Designing a minibinder against bacterioferritin-associated ferredoxin

An arginine in a loop of the target, bacterioferritin-associated ferredoxin, offered a binder both a positive charge and a long side chain to pack against. The starting design was a helical minibinder of 71 residues. All structures and binding outcomes here were computed, not measured.

Target sequence: MSNGERIICRCKNVSYIDIRKAMINGARTLDEIKEATGAGTGCGGCIPEIEKILASVCGCKNVSMEAVVNAVKSGADTVEKVGEITGAGTACGRCKALIQNVIDKRG

Starting binder: PSANEILDMILEDGDKYLERAQQAVDAGYLKSLSKEDFEEFLEDFKMFVVATDKDMIKAYNFLKKVFKKQF

This is the structural model for those sequences.
């Protein structure tokens, strides 16, 4: 079963993929996710799950956003280098674009 | 499968994106999509592509060619 199909906010019909797309475009906070997708503006029950998604880069390797940001701040300047340090992006290609966005933001 | 399921199938490993894109086409999964759904799929797929990953680029270009042939 694909995690990309999972509906995170039923009130606004926002999926995991929708939230990830916003993050690839630079969204990092709940307010930015609300603005980009509408998620969390209705019933509010989905907010904890949105925050869990914001804290993660790679569910496949269980790699946090903090770990990726730290690797980038320590000098990892390619998706490959981040993958060597954290494991992110090595088991699936879905998270590579988010890693690249973190690199582009220098953390 | 839905467009999101097809996207996940193609991106599910760290390599071989073109191979899995070809497999999805061979299985007929993309033929069931409307033109609008296929366009959305291409836009979504493009967002997940890293420009320095040549196999992702090849997969994306292949899927665009499939779209043009189908519509």
């Amino acid at each position: 079963m694909s995690n990309g199909e999972r509906i995170i906010c039923r009130c606004k019909n926002v999926s995991y993929i929708d939230i990830r797309k916003a993050m690839i475009n630079g969204a990092r906070t709940l307010d930015e996710i609300k603005e980009a997708t509408g998620a969390g503006t209705g019933c509010g029950g989905c907010i904890p799950e949105i925050e869990k998604i914001l804290a993660s880069v790679c569910g496949c390797k269980n790699v946090s956003m903090e770990a990726v940001v730290n690797a980038v701040k320590s000098g990892a300047d390619t998706v490959e280098k981040v993958g060597e340090i954290t494991g992110a992006g090595t088991a699936c290609g879905r998270c590579k674009a988010l890693i690249q966005n973190v690199i582009d933001k220098r953390g | 499968p839905s467009a999101n399921e097809i996207l996940d199938m193609i991106l599910e490993d760290g390599d071989k994106y073109l191979e899995r894109a070809q497999q999805a086409v061979d299985a007929g999964y993309l033929k069931s999509l409307s033109k609008e759904d296929f366009e959305e799929f291409l836009e979504d797929f493009k967002m997940f592509v890293v420009a320095t990953d040549k196999d992702m680029i090849k997969a994306y270009n292949f899927l665009k060619k499939v779209f043009k042939k189908q519509f």

That arginine, Arg94, met binder Asp8, Leu11 and Phe48, while target Lys21 and Lys96 paired with binder Asp44 and Asp53. Each step mutated the working design, the best so far, and only improvements were carried forward.

With Leu11Phe, Gly14Arg and Asp53Leu, predicted engagement with the target faded sharply. No reliable pose emerged. Binder Leu11 had held target Gly93 and Arg94, and loop residues Gly14 and Asp53 had both bonded to target Lys96. Removing an acid and adding a base near that lysine may have been costly.

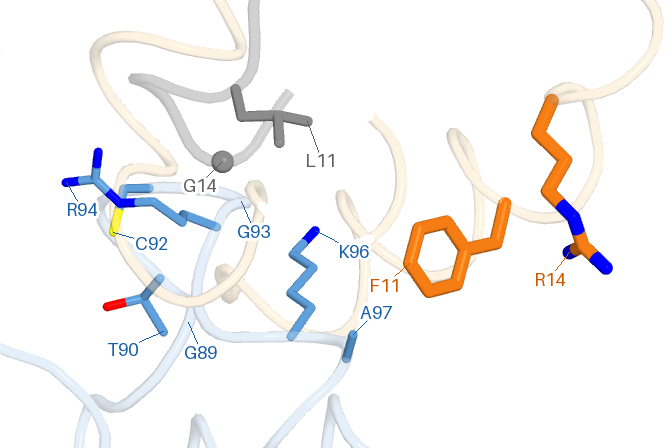
Gly14Arg and Leu11Phe overlaid on the earlier pose near target Gly93, Arg94 and Lys96, with old side chains gray, new ones orange and target residues blue. The close-ups each come from a single predicted structure, whose polar contacts are dashed; the discussion ignores those that don't recur across predictions.

Ser2Tyr, Glu12Leu and Asp13Ser gave a better predicted binder, which became the working design. In the binder's first loop, Glu12 had grazed target Ala91 and Cys92, whereas Leu12 lay against Arg94, plausibly suiting its hydrocarbon stem. Binder Leu11 gained a backbone bond to Arg94, Ser13 kept one to Gly93, and position 2 lost its hydrogen bond to target Glu5.

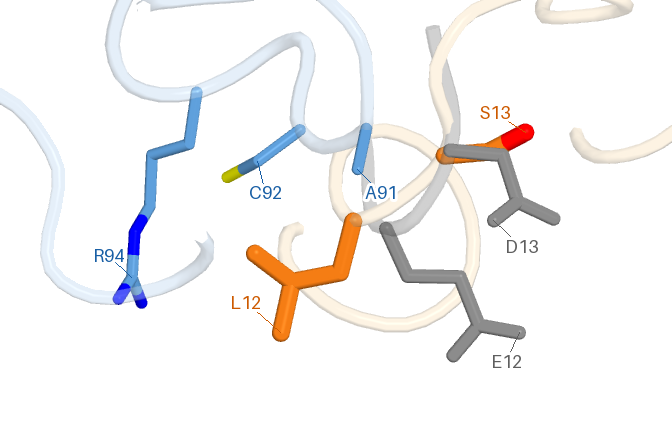
Glu12Leu and Asp13Ser beside target Ala91, Cys92 and Arg94.

Under Leu11Gly, Met47Leu and Val50Ile, modelled affinity went far down, and the pose became uncertain. The original side chains had rested on target Arg94, Lys21, and Lys96 with Ala97, respectively. Glycine may have cost both packing and helix stability, though its effect was not isolated.

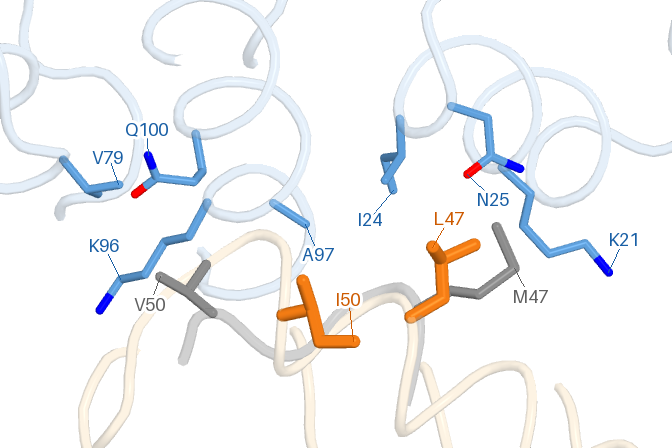
Met47Leu and Val50Ile overlaid on the earlier pose near target Lys21, Lys96 and Ala97.

The binder was next modified through Tyr2Leu and Asp44Glu, and its predicted affinity fell steeply. Position 2 stayed clear of the target. In helix 3, Glu44 kept the salt bridge to target Lys21 but lost the packing, and binder Phe48 left target Arg20. The longer acid perhaps fitted less snugly.

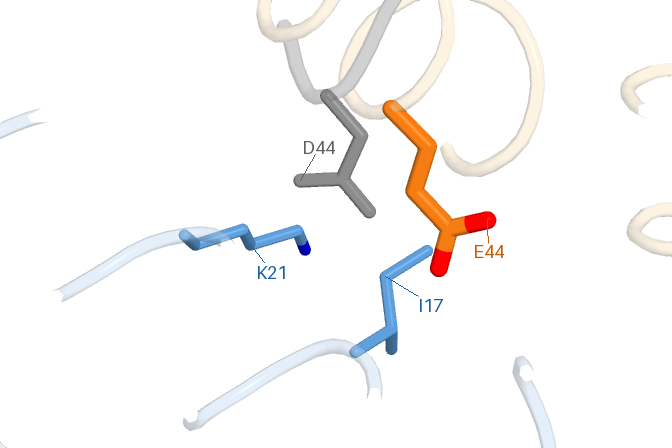
Asp44Glu beside target Ile17 and Lys21.

For Tyr2Phe, Ser13Ala and Asp44Lys, the computed change in binding was a large decrease. Without a dependable pose, the fate of position 13's bond to target Gly93 was unknown. Lysine at binder position 44 probably replaced attraction to target Lys21 with repulsion.

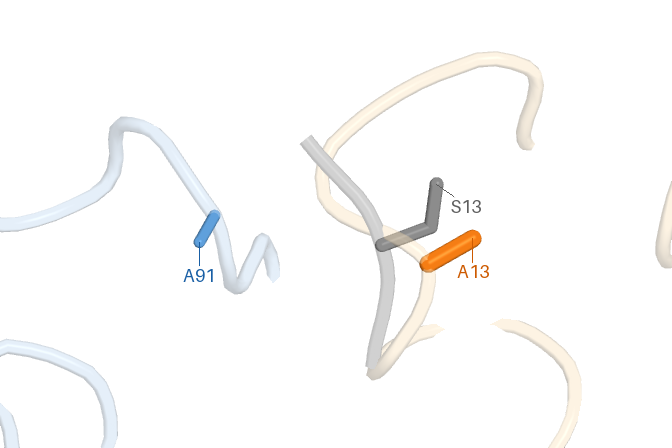
Ser13Ala overlaid on the earlier pose near target Ala91.

On the next prediction, Asp53Gln would make binding much weaker. The binder could not be placed confidently. Glutamine can form hydrogen bonds but has no charge, so this lone mutation suggested that the loop's salt bridge to target Lys96 mattered.

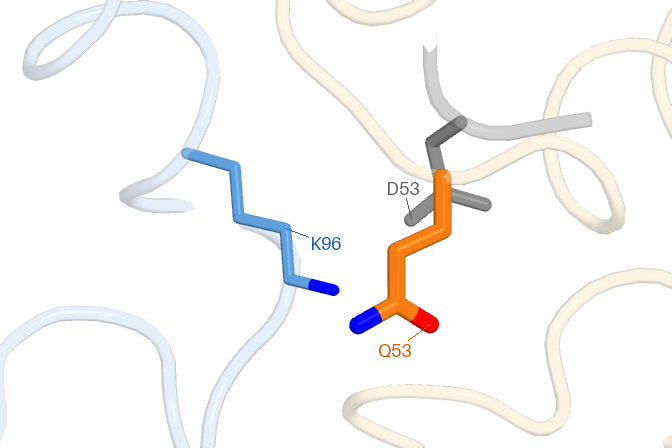
Asp53Gln overlaid on the earlier pose near target Lys96.

With Glu5His and Leu12Gln, modelled engagement faded. Binder His5 gained a hydrogen bond and packing with target Glu5, and binder Asp8 reached target Ser2. However, polar Gln12 only brushed Arg94, and Leu11 lost its backbone bond there. These losses apparently outweighed the gains.

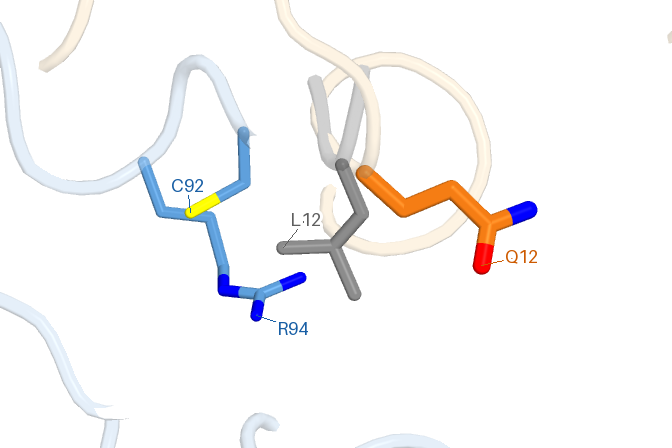
Leu12Gln beside target Cys92 and Arg94.

Thr52Asn gave a worse predicted binder. Both residues at this loop position scarcely reached target Gln100, so the contacts did not explain the result.

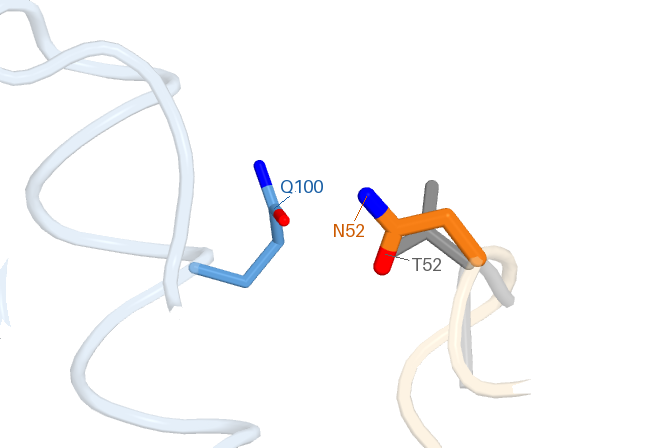
Thr52Asn beside target Gln100.

Under Asp8Tyr and Asp44Gly, expected affinity went far down, with no trustworthy pose. The mutations removed the acids paired with target Arg94 and Lys21, probably loosening helices 1 and 3 from the target together.

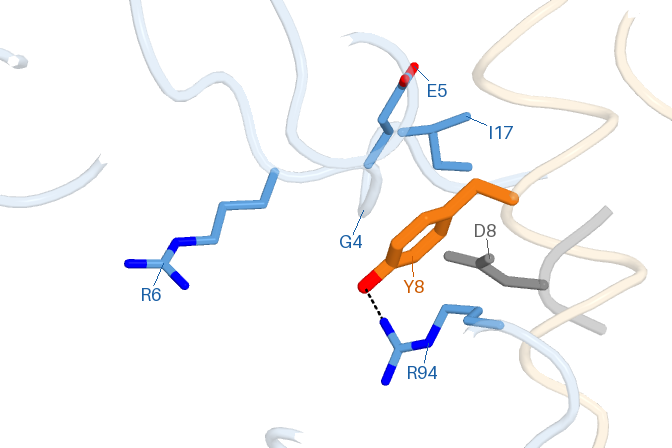
Asp8Tyr near target Glu5, Ile17 and Arg94.

When the binder took Tyr2Phe, Glu5Asp and Phe48Ile, its predicted affinity fell greatly, and its placement was unresolved. Of the three, only Phe48 had made steady contact, reaching from helix 3 to target Ile17, Arg20, Lys21, Ile24 and Arg94. Isoleucine probably could not cover the surface that the ring had spanned.

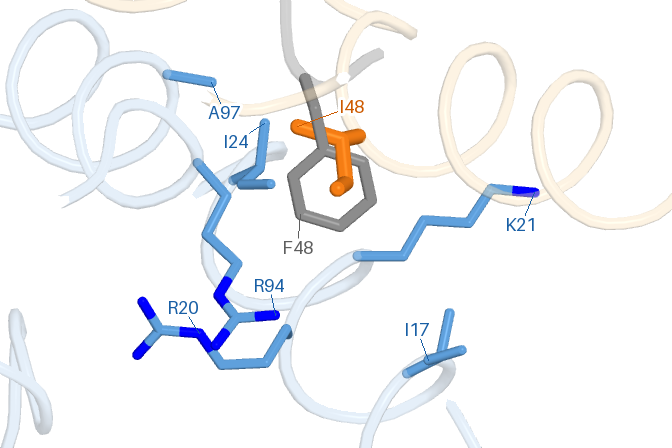
Phe48Ile among target Ile17, Arg20, Lys21, Ile24 and Arg94.

For Tyr17Phe and Asp53Pro, the computed change was a large loss of binding. Both the hydrogen bond and the salt bridge from these positions to target Lys96 disappeared. The binder adopted another pose, with Phe17 against target Ile24 instead of Gly93, suggesting that those polar links had helped orient it.

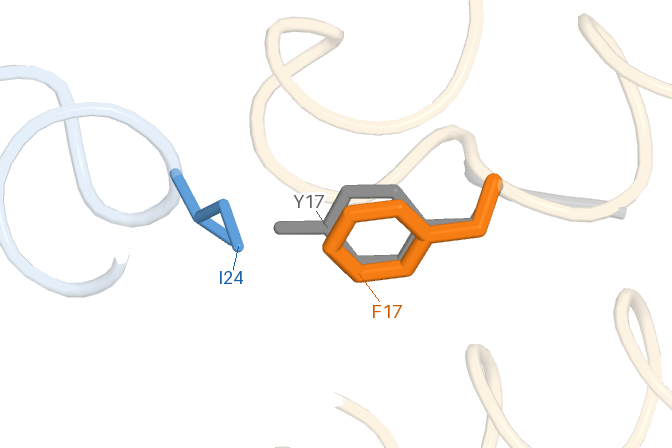
Tyr17Phe beside target Ile24, with the old binder overlaid on the new pose.

Tyr2Ser and Asp8Glu were predicted to make binding weaker. Position 2 remained out of contact, and Glu8 still paired with target Arg94, but binder Leu11 and Ser13 lost backbone bonds to Arg94 and Gly93, respectively. The extra methylene may have disturbed the spacing between the chains.

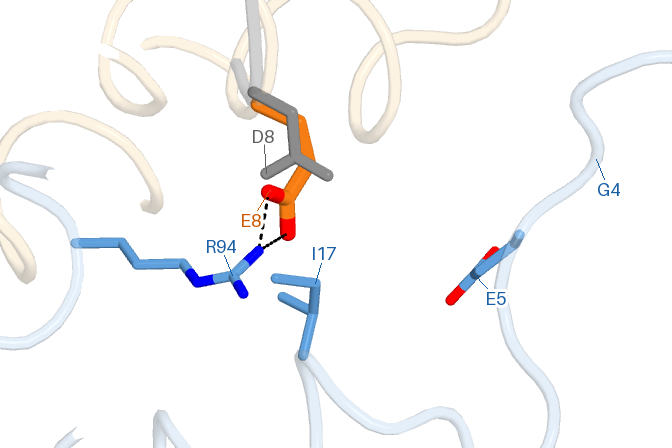
Asp8Glu beside target Gly4 and Arg94.

With Gly14Tyr and Tyr17Gln, predicted engagement faded. Tyr14 kept the backbone bond to target Lys96 and added packing on Gly89, Thr90, Ala91 and Lys96. In helix 2, Gln17 lost the hydrogen bond to Lys96 and hardly met Gly93. The new packing seemingly failed to compensate.

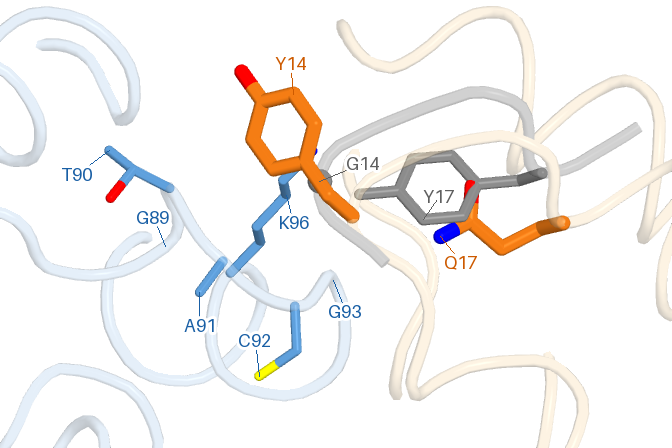
Gly14Tyr and Tyr17Gln near target Thr90, Ala91, Gly93 and Lys96.

Leu7Gln and Leu11Glu gave a far worse predicted binder, lacking a credible pose. In helix 1, Leu7 had only skimmed target Arg94, while Leu11 had packed against it and bonded to the loop's backbone. Glutamate might seem a natural partner for arginine, but this position appeared to need nonpolar packing.

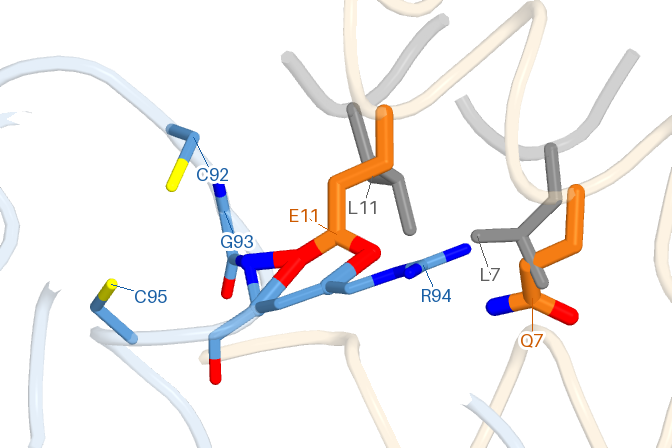
Leu11Glu and Leu7Gln near target Gly93 and Arg94.

Under Glu5Arg, modelled affinity went up, and the mutation joined the working design. Binder Glu5 had lacked lasting contact, whereas Arg5 packed against target Glu5 and formed a salt bridge with it. Binder Asn4 also gained a hydrogen bond to the backbone of target Gly4. Reversing the charge plausibly turned repulsion into attraction.

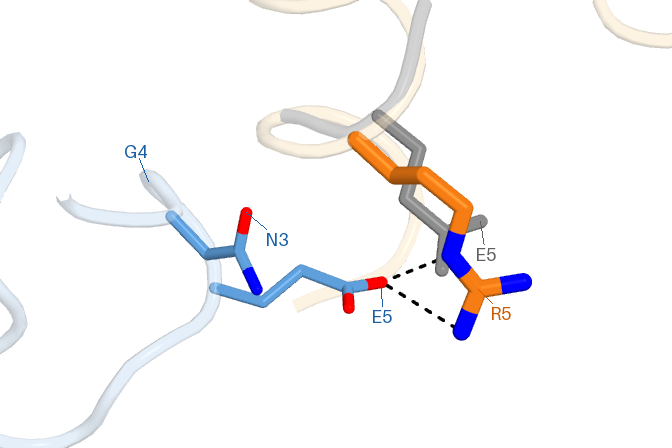
Glu5Arg beside target Asn3, Gly4 and Glu5.

The binder was then modified through Gly14Ser and Lys65Arg, and its predicted affinity rose, so both were kept. Gly14 by now had a backbone bond to target Ala91; Ser14 retained it and added packing there. Binder Leu7 also settled against target Arg94. Position 65, in helix 4, made no steady contact, leaving serine the likelier but unproven contributor.

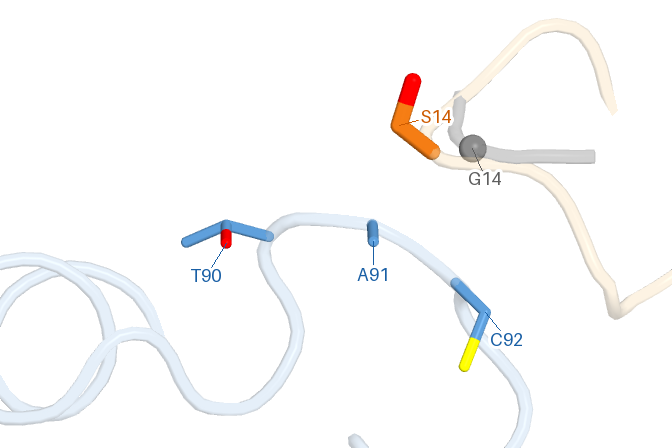
Gly14Ser beside target Thr90, Ala91 and Cys92.

For Ser14Gly, Leu30Phe and Glu39Ala, computed binding showed a large decrease. Gly14 barely reached target Ala91, and binder Leu7 left Arg94, although binder Asp15 gained a salt bridge to target Lys96. Positions 30 and 39 stayed off the interface, so contacts could not reveal their share.

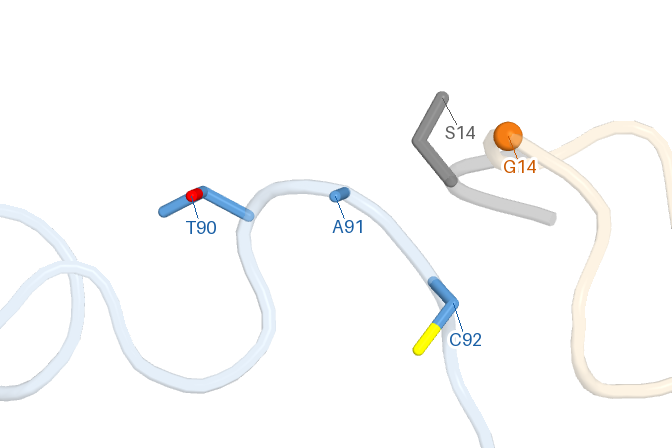
Ser14Gly beside target Thr90, Ala91 and Cys92.

By prediction, Asp8Ser, Leu12Ala and Asp44Arg would make binding much weaker. No convincing pose remained. The mutations removed the acid facing target Arg94, shortened the leucine that had touched target Met1, Cys92 and Arg94, and made the partner of Lys21 positive. Any of these could have hurt.

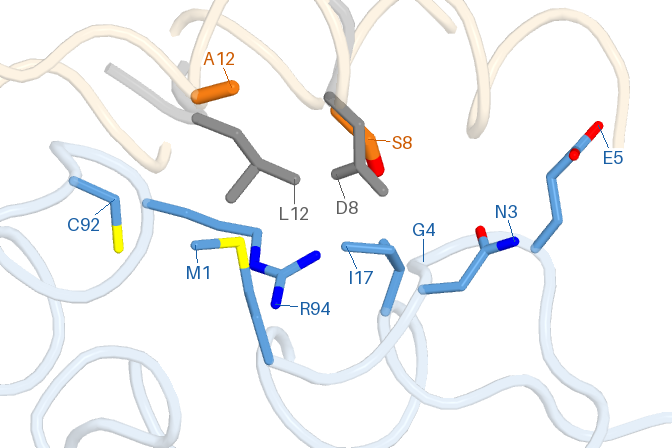
Asp8Ser and Leu12Ala overlaid on the earlier pose near target Met1, Cys92 and Arg94.

With Tyr17Phe alone, modelled engagement faded sharply. The ring still lay on target Gly93, but without the hydroxyl it lost its hydrogen bond to Lys96. Binder Asn4, Leu7 and Leu11 also lost contacts, despite gains at Asp8 and Ser14. That hydroxyl probably helped seat the wider interface.

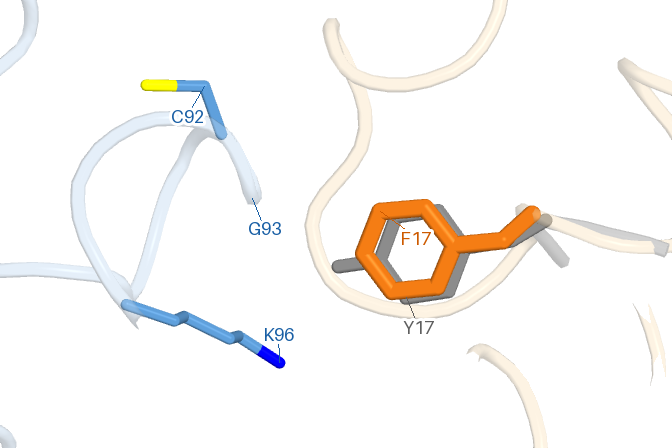
Tyr17Phe beside target Cys92, Gly93 and Lys96.

The best design overall carried Ser2Tyr, Glu5Arg, Glu12Leu, Asp13Ser, Gly14Ser and Lys65Arg. It was predicted to bind far better than the start, with a confidently modelled interface.

Final binder: PYANRILDMILLSSDKYLERAQQAVDAGYLKSLSKEDFEEFLEDFKMFVVATDKDMIKAYNFLKRVFKKQF

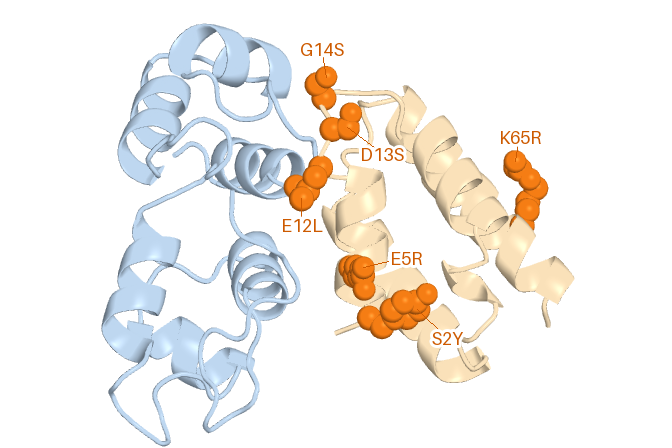
The final complex, with the target pale blue, the binder pale orange and side chains that differ from the start as orange spheres.

The predictions favored a binder that met the target's positive charges with short acids: Asp8 for Arg94, Asp44 for Lys21 and Asp53 for Lys96. They favored leucines at binder positions 11 and 12 against Arg94, a broad ring at 48 across the target helix, and tyrosine at 17, with its hydroxyl on Lys96. Binder Met47, Val50 and Met56 supplied surrounding nonpolar packing. Backbone bonds from positions 11, 13 and 14 held the target loop, with a small serine favored at 14. Arginine was preferred at 5, opposite target Glu5, although the final model retained only its packing.

The predictions disfavored removing the charge at 53, deleting the hydroxyl at 17 and placing asparagine at 52. Less certainly, because the mutations came in groups, they argued against lengthening, removing or reversing the acids at 8 and 44, and against replacing Leu11, Leu12 or Phe48.